# Designing a minibinder against a Sphingobacterium immunity protein

The target was a colicin D immunity protein domain-containing protein from Sphingobacterium.

Target sequence: MVDLKKVQEDYLLLLQLVQSEMAMNTSVESLFNYLKSKEGHFTHFDQNFNSKDLLEFIRTVNRYADEFLFSDQNNAQIRKLMNSIYENLG

Starting binder: MTFEEIKALYEKKISGEAPDFQELLKVKIEFMFMIMENLPPEEFERYFAIQDALMDEKLKKFGFDDDPLFKRYLRKRQRRRARRAAQ

The two are predicted to dock like this:
């Protein structure tokens, strides 16, 4: 059973942290925009929910997280949130 | 779009004057997402290595030493290269 409430909570915090990174690093704007575009998939679980595409996206972002240059302060929490989402959706 | 088409567009996009490091990084990230949307995951490492090499050549011509994000970029690149060499 997928813990959808946990996934929603982690996703919203992830979005918030990535947004906060934009103030000092505008290069993460594309990541933020992509995450925002998937917000409905994380907050409205309907008949069209496709966890496989979201899992692959999250896995890829986490694998290449060094490219986004997250601050040392937030990098560990961002990775922890992505891992949590991956584990609960998988 | 194909791998070669995306690569050529990236090369064209970074061919001019570099206004600042954040703009170069923004373009790099935009094209990373273009690759992830258009190509299978098997192609990602090959493309990202080419993209890194093109960025390195651009960075040899310009100094961004005062940009803290540039220092972070160089540190992360050294770590990534060390991981690949150890594989």
């Amino acid at each position: 059973m997928v813990d959808l409430k946990k996934v929603q909570e982690d996703y919203l915090l992830l979005l918030q942290l990535v947004q906060s990174e934009m103030a000092m690093n505008t290069s993460v704007e594309s990541l933020f925009n992509y995450l925002k575009s998937k917000e409905g998939h994380f907050t409205h679980f309907d008949q069209n929910f496709n966890s496989k595409d979201l899992l692959e996206f999250i896995r890829t972002v986490n694998r290449y997280a060094d490219e986004f240059l997250f601050s040392d302060q937030n990098n560990a929490q961002i990775r922890k949130l992505m891992n949590s989402i991956y584990e609960n959706l998988g | 779009m194909t791998f070669e088409e995306i690569k050529a567009l990236y090369e064209k996009k970074i061919s001019g004057e570099a206004p600042d490091f954040q703009e170069l990084l923004k373009v790099k990230i935009e094209f990373m997402f273009m690759i992830m949307e258009n190509l299978p995951p098997e192609e990602f490492e090959r493309y990202f290595a080419i993209q890194d090499a093109l960025m390195d050549e651009k960075l040899k011509k310009f100094g961004f030493d005062d940009d803290p994000l540039f220092k972070r970029y160089l540190r992360k690149r050294q770590r990534r290269r060390a991981r690949r060499a150890a594989q």

Every structure and effect on binding that follows is a computed estimate, not a measurement.

## Helices 2 and 4

We began with the binder mutations Met36Tyr, Leu69Met, Arg72Glu and Lys76Arg. Met36 had touched target Thr60, the other three had touched target Leu69, and Lys76 had paired with target Asp66. Predicted binding was diminished, so the starting design remained the parent sequence. Glu72 lost a backbone hydrogen bond and sat near target Asp72, a plausible source of repulsion.

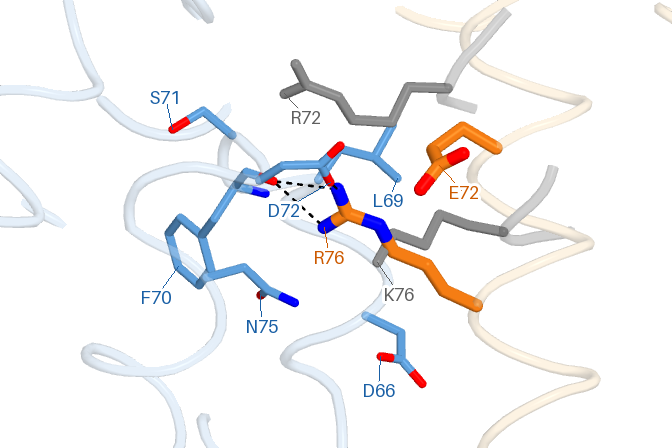
Lys76Arg and Arg72Glu near target Asp66, Leu69 and Asp72, with old side chains gray, new ones orange and target residues blue. Only one of the repeated predictions is pictured each time, with dashes for its possible hydrogen bonds; some don't hold up in repeat predictions, and the text doesn't count them.

The next variant combined Met32Arg, Met36Ile, Glu37Asp and Lys76Arg, whose original residues had met target Glu67, Thr60, Tyr34 (faintly) and Asp66, respectively. Computed binding was on par with that of the parent sequence, which we kept. Arg32, Asp37 and Arg76 formed salt bridges to target Glu67, Lys38 and Asp72, but binder Phe44 lost its packing, perhaps cancelling any gain.

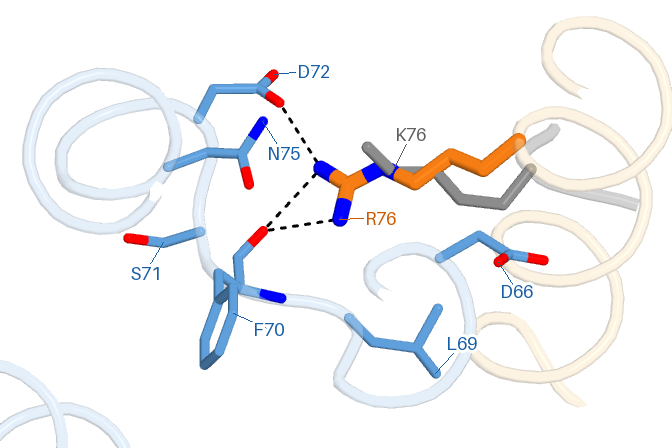
Lys76Arg beside target Asp66, Leu69, Phe70 and Asp72.

Then came Leu25Ile, Glu37Ala, Phe48Thr and Arg83Glu. Leu25 had rested on target Ser27 and Leu69, Glu37 had grazed Tyr34, Phe48 had covered Tyr64, and Arg83 had paired with Asp66. Against the target, these made for a worse predicted binder. The variant could not be placed reliably, so lost aromatic packing and reversed charge were only suspects.

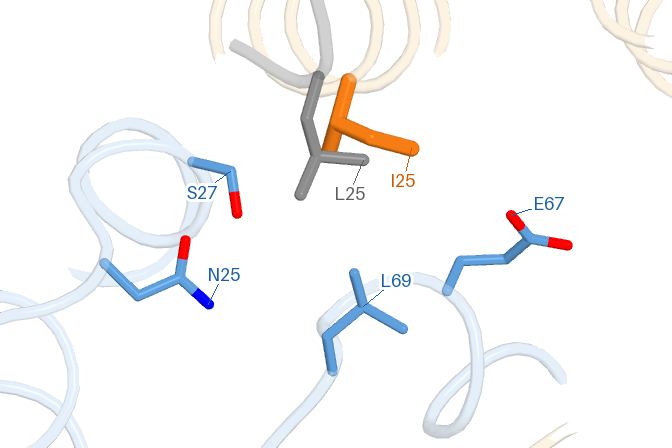
Leu25Ile near target Asn25, Ser27 and Leu69.

We tried Ile29Ala, Ile50Glu, Arg72Lys and Tyr73Leu. Ile29 had contacted target Glu67 and Phe68, Arg72 and Tyr73 had met target Leu69, and Ile50 had no regular partner. Applied to the parent sequence, the set strongly disfavored modelled binding. No dependable binding arrangement emerged to explain why.

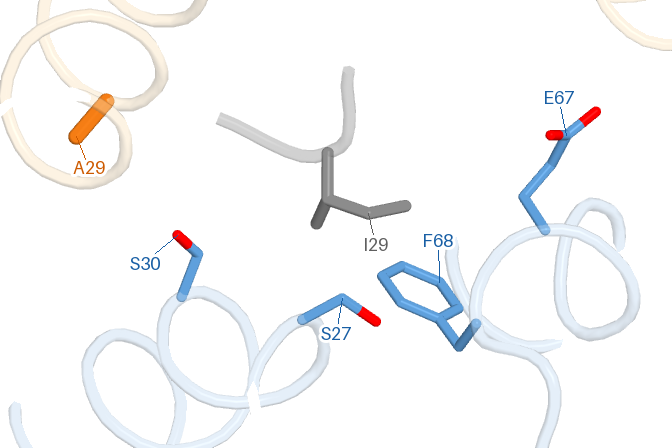
Ile29Ala, overlaid on the parent's pose, near target Ser27, Glu67 and Phe68.

## The surface around target Arg63 and Phe68

Pro41Glu changed a helix 3 residue that had only brushed target Glu56. In summary, it was a predicted improvement, and it entered the parent sequence. Glu41 formed salt bridges with target Arg59 and Arg63, which apparently outweighed having the acidic Glu56 nearby.

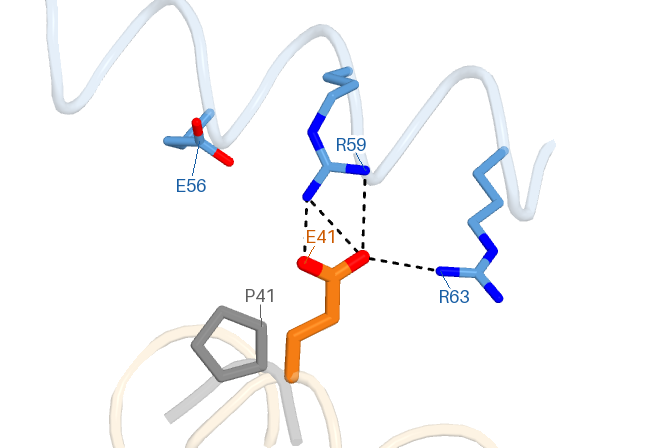
Pro41Glu with target Glu56, Arg59 and Arg63.

We next examined Phe33Pro, in helix 2, where the ring had lain against target Ser30, Leu31, Phe57 and Phe68. Predicted binding was greatly diminished. No trustworthy complex was obtained. Proline lacks a backbone amide hydrogen and probably disturbed the helix, besides removing a large hydrophobic side chain.

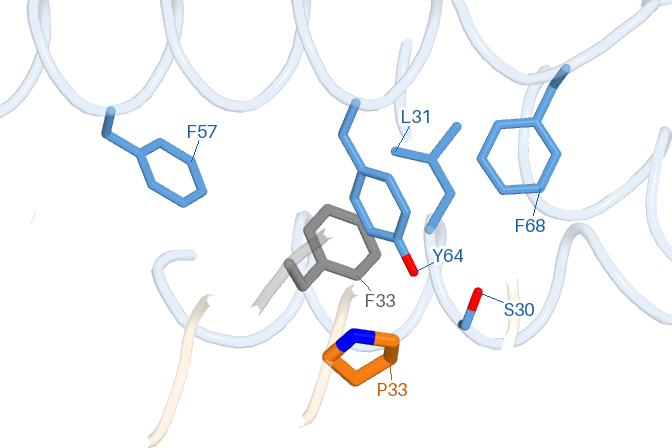
Phe33Pro near target Leu31, Phe57 and Phe68.

Met32Arg, now alone, replaced a residue lying across target Glu67 and Phe68. Modelled binding was worse than that of the parent sequence. Arg32 paired with Glu67 but abandoned Phe68, suggesting that a salt bridge did not repay the lost packing. Its earlier neutral result had involved other mutations and a parent without that Phe68 contact.

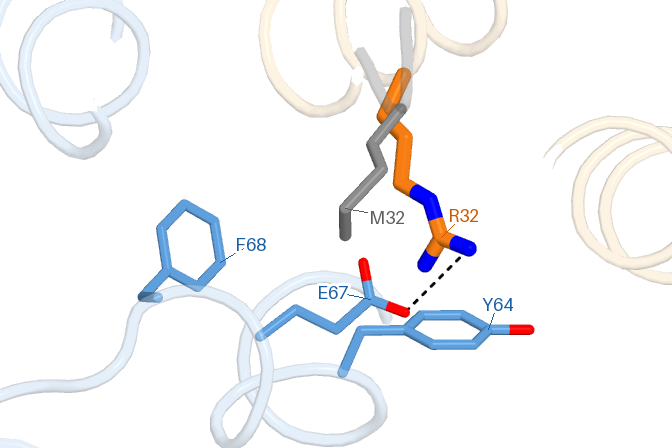
Met32Arg beside target Glu67 and Phe68.

Met32Leu, Phe33Leu, Glu45Asp and Arg72Lys came together. Met32 and Phe33 had shared target Phe68, Glu45 had touched Tyr64, and Arg72 had hydrogen-bonded to the backbone of target Leu69. They made for a better predicted binder, and all were carried forward. Both leucines kept their predecessors' partners, Asp45 disengaged, and Lys72 paired with target Asp72. Binder Met36 also reached target Tyr64 and Phe68, hinting at a closer fit, though no single mutation could be credited.

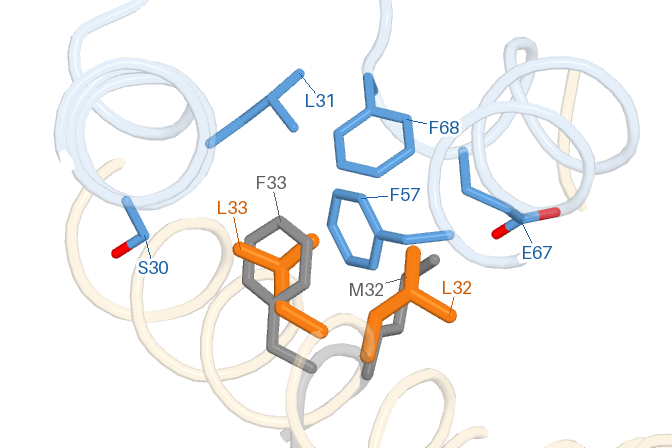
Phe33Leu and Met32Leu against target Leu31, Phe57, Glu67 and Phe68.

Another variant carried Lys28Asn, Glu30Lys, Leu33Gln and Leu69Lys. Lys28 had paired with target Glu67, Glu30 had skimmed Ser30, Leu33 had filled the Leu31–Phe57–Phe68 patch, and binder Leu69 had touched target Asn25 and Leu69. Applied to the parent sequence, these disfavored computed binding. The binder shifted, Asn28 made only a hydrogen bond, and Gln33 retained just Ser30, probably because a polar amide suited the hydrophobic patch poorly.

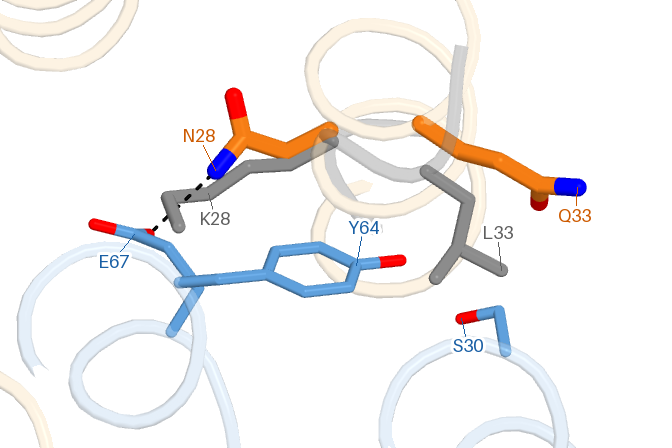
Leu33Gln and Lys28Asn near target Ser30, Tyr64 and Glu67, with the parent overlaid on the variant's pose.

Phe48Val shortened a helix 3 side chain that had spanned target Tyr64 and Glu67. The summary here was a predicted setback. Valine still touched Tyr64 but no longer packed against Glu67, so the ring's reach probably mattered.

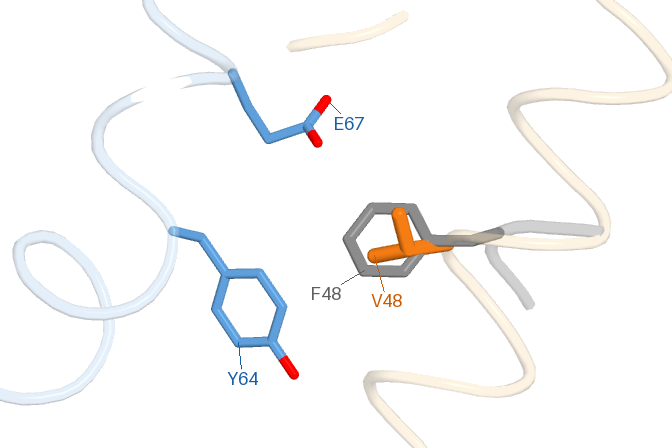
Phe48Val beside target Tyr64 and Glu67.

We then examined Phe31Tyr, Met36Ile and Leu69Gln. Phe31 had no lasting target contact, Met36 had nestled among target Phe57, Thr60, Val61, Tyr64 and Phe68, and binder Leu69 had met target Asn25 and Leu69. Predicted binding fell sharply. The complex was too uncertain to interpret, and Met36Ile had earlier appeared in a neutral variant, so the cause stayed open.

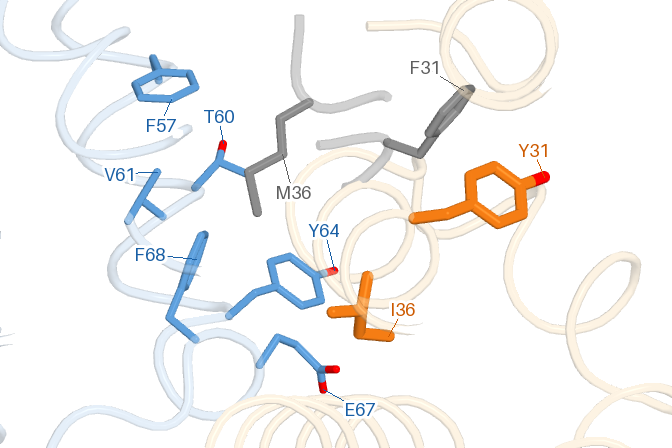
Met36Ile and Phe31Tyr, overlaid on the parent's pose, near target Phe57, Thr60, Tyr64 and Phe68.

Leu25Lys, Leu33Ile and Arg80Lys altered residues that had contacted target Ser27 and Leu69, the hydrophobic patch, and Glu67, respectively. Computed binding was far worse than that of the parent sequence. The binder moved, both lysines made only glancing contact, and Ile33 touched target Ser30 and Tyr34 instead of the patch. Branching close to the backbone may have fitted badly there.

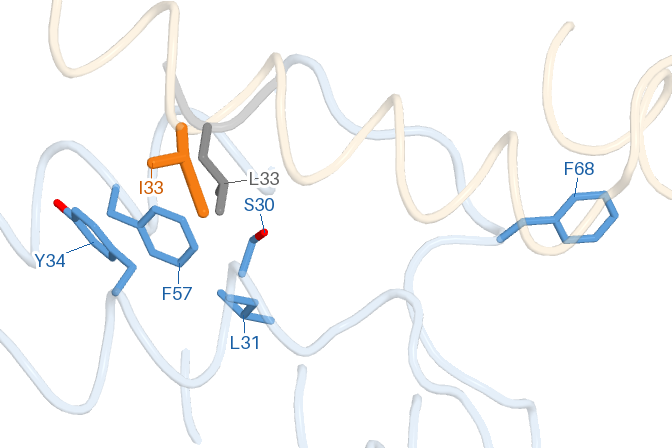
Leu33Ile near target Ser30, Tyr34, Phe57 and Phe68.

Leu33Phe alone restored the original residue where leucine had touched target Ser30, Leu31, Phe57 and Phe68. It made for a much worse predicted binder. The ring met Tyr34 instead of Phe57, and binder Leu32 and Met36 lost packing. Phenylalanine had reached Phe57 in earlier designs, so its bulk seemed a problem in this particular background.

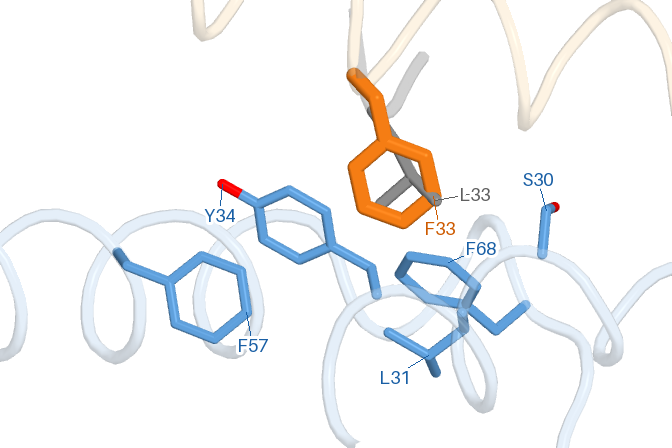
Leu33Phe among target Leu31, Tyr34, Phe57 and Phe68.

## The flanks near target Thr26 and Asp66

Ile29Gly, Tyr73Leu and Arg80Gly followed. Ile29 had touched target Ser27 and Phe68, Tyr73 had grazed target Leu69, and Arg80 had paired with Glu67. Applied together, they favored modelled binding and gave the new parent sequence. Gly29 made little contact, Leu73 settled on target Leu69, and the Gly80 backbone hydrogen-bonded to Asp66. The backbones of binder Gln22 and Lys26 gained hydrogen bonds to target Thr26. Glycine usually destabilizes helices, but here less bulk may have allowed a closer approach.

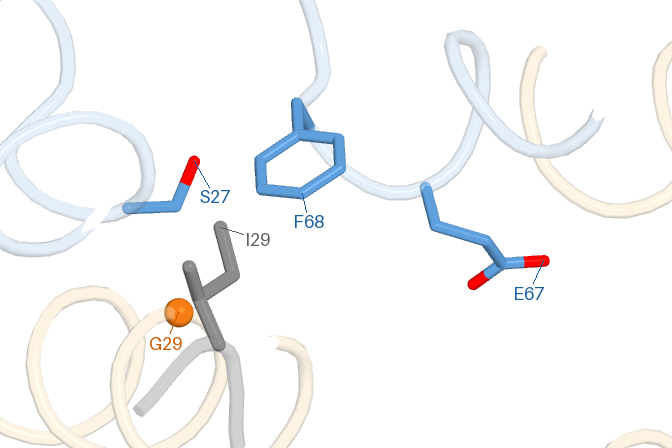
Ile29Gly near target Ser27, Glu67 and Phe68.

We tried Leu25Lys, Leu32Met, Lys72Glu and Arg79Glu. Leu25 had touched target Ser27, Leu32 had covered Glu67 and Phe68, Lys72 had bonded to the target Leu69 backbone, and Arg79 had brushed Asp66. In summary, this was a large predicted setback. Its placement was unreliable, though adding glutamates near target Asp66 and Asp72 could have caused repulsion.

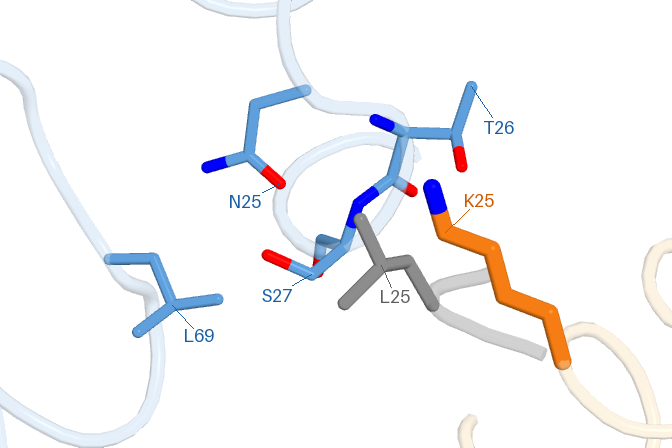
Leu25Lys, overlaid on the parent's pose, near target Thr26, Ser27 and Leu69.

Next we examined Gln22Glu, Met36Ile and Leu69Gln. Gln22 had hydrogen-bonded to target Met24 and Thr26, Met36 had lain on Thr60, Val61 and Phe68, and binder Leu69 no longer had a consistent partner. Predicted binding was greatly diminished. The binder changed position, and although Gln69 touched target Leu69, Glu22 and Ile36 disengaged. Glutamate cannot donate hydrogen bonds as glutamine does, which may have contributed.

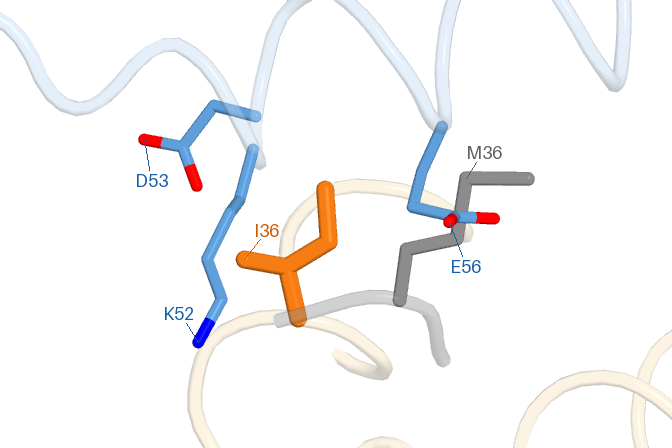
Met36Ile near target Lys52, Asp53 and Glu56, with the parent overlaid on the variant's pose.

Arg77Met replaced a residue that had just grazed target Glu67. Computed binding was worse than that of the parent sequence. Met77 packed against target Leu69, but binder Lys72 lost its backbone hydrogen bond and Lys76 switched from target Asp66 to Asp72. That rearrangement may have cost more than the packing gained.

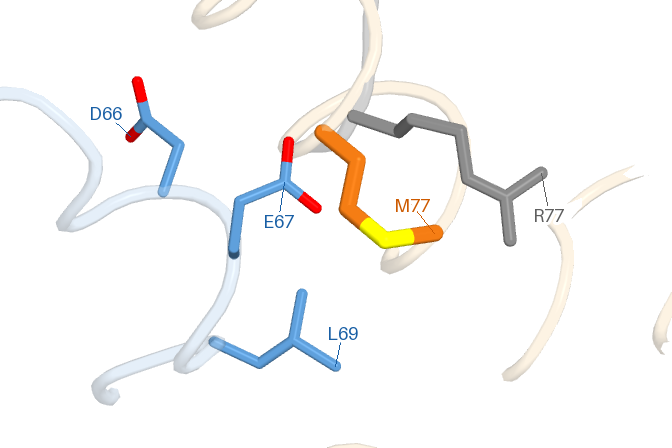
Arg77Met near target Asp66, Glu67 and Leu69.

## What the target asked of a binder

The best design carried Ile29Gly, Met32Leu, Phe33Leu, Pro41Glu, Glu45Asp, Arg72Lys, Tyr73Leu and Arg80Gly. It had a confidently modelled interface and was predicted to bind far better than the starting design.

Final binder: MTFEEIKALYEKKISGEAPDFQELLKVKGEFLLMIMENLPEEEFDRYFAIQDALMDEKLKKFGFDDDPLFKKLLRKRQRGRARRAAQ

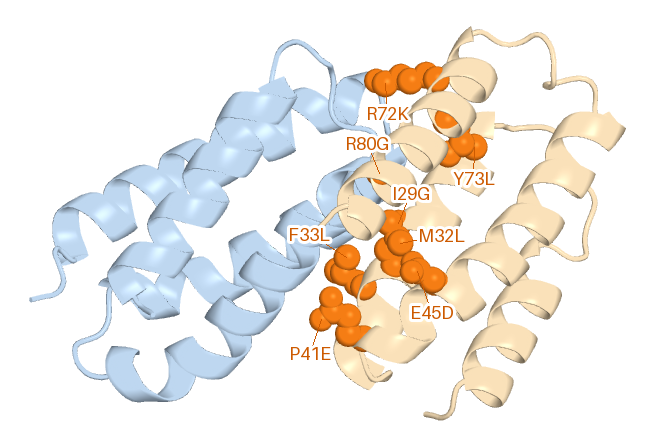
The whole final complex, with the target pale blue, the binder pale orange and side chains differing from the start as orange spheres.

The predictions favored a hydrophobic center, with binder Leu32, Leu33 and Met36 covering target Phe68 and its neighbors, and Phe44 and Phe48 resting on Tyr64. Around it, they favored an acid at binder position 41, facing target Arg59 and Arg63. The best design also kept Gln22 hydrogen-bonding to target Thr26, and Lys28, Lys76, Arg83 and Arg84 pairing with target Asp66 or Glu67. Glycines at 29 and 80 and leucine at 73 helped as a group, but were never tested singly.

Taken alone, proline or a restored phenylalanine at 33, arginine at 32, valine at 48 and methionine at 77 were all predicted to weaken binding. With less certainty, since these came in combinations, the predictions also argued against glutamine or isoleucine at 33, lysine at 25, and new acids on helix 4 facing target Asp66 and Asp72.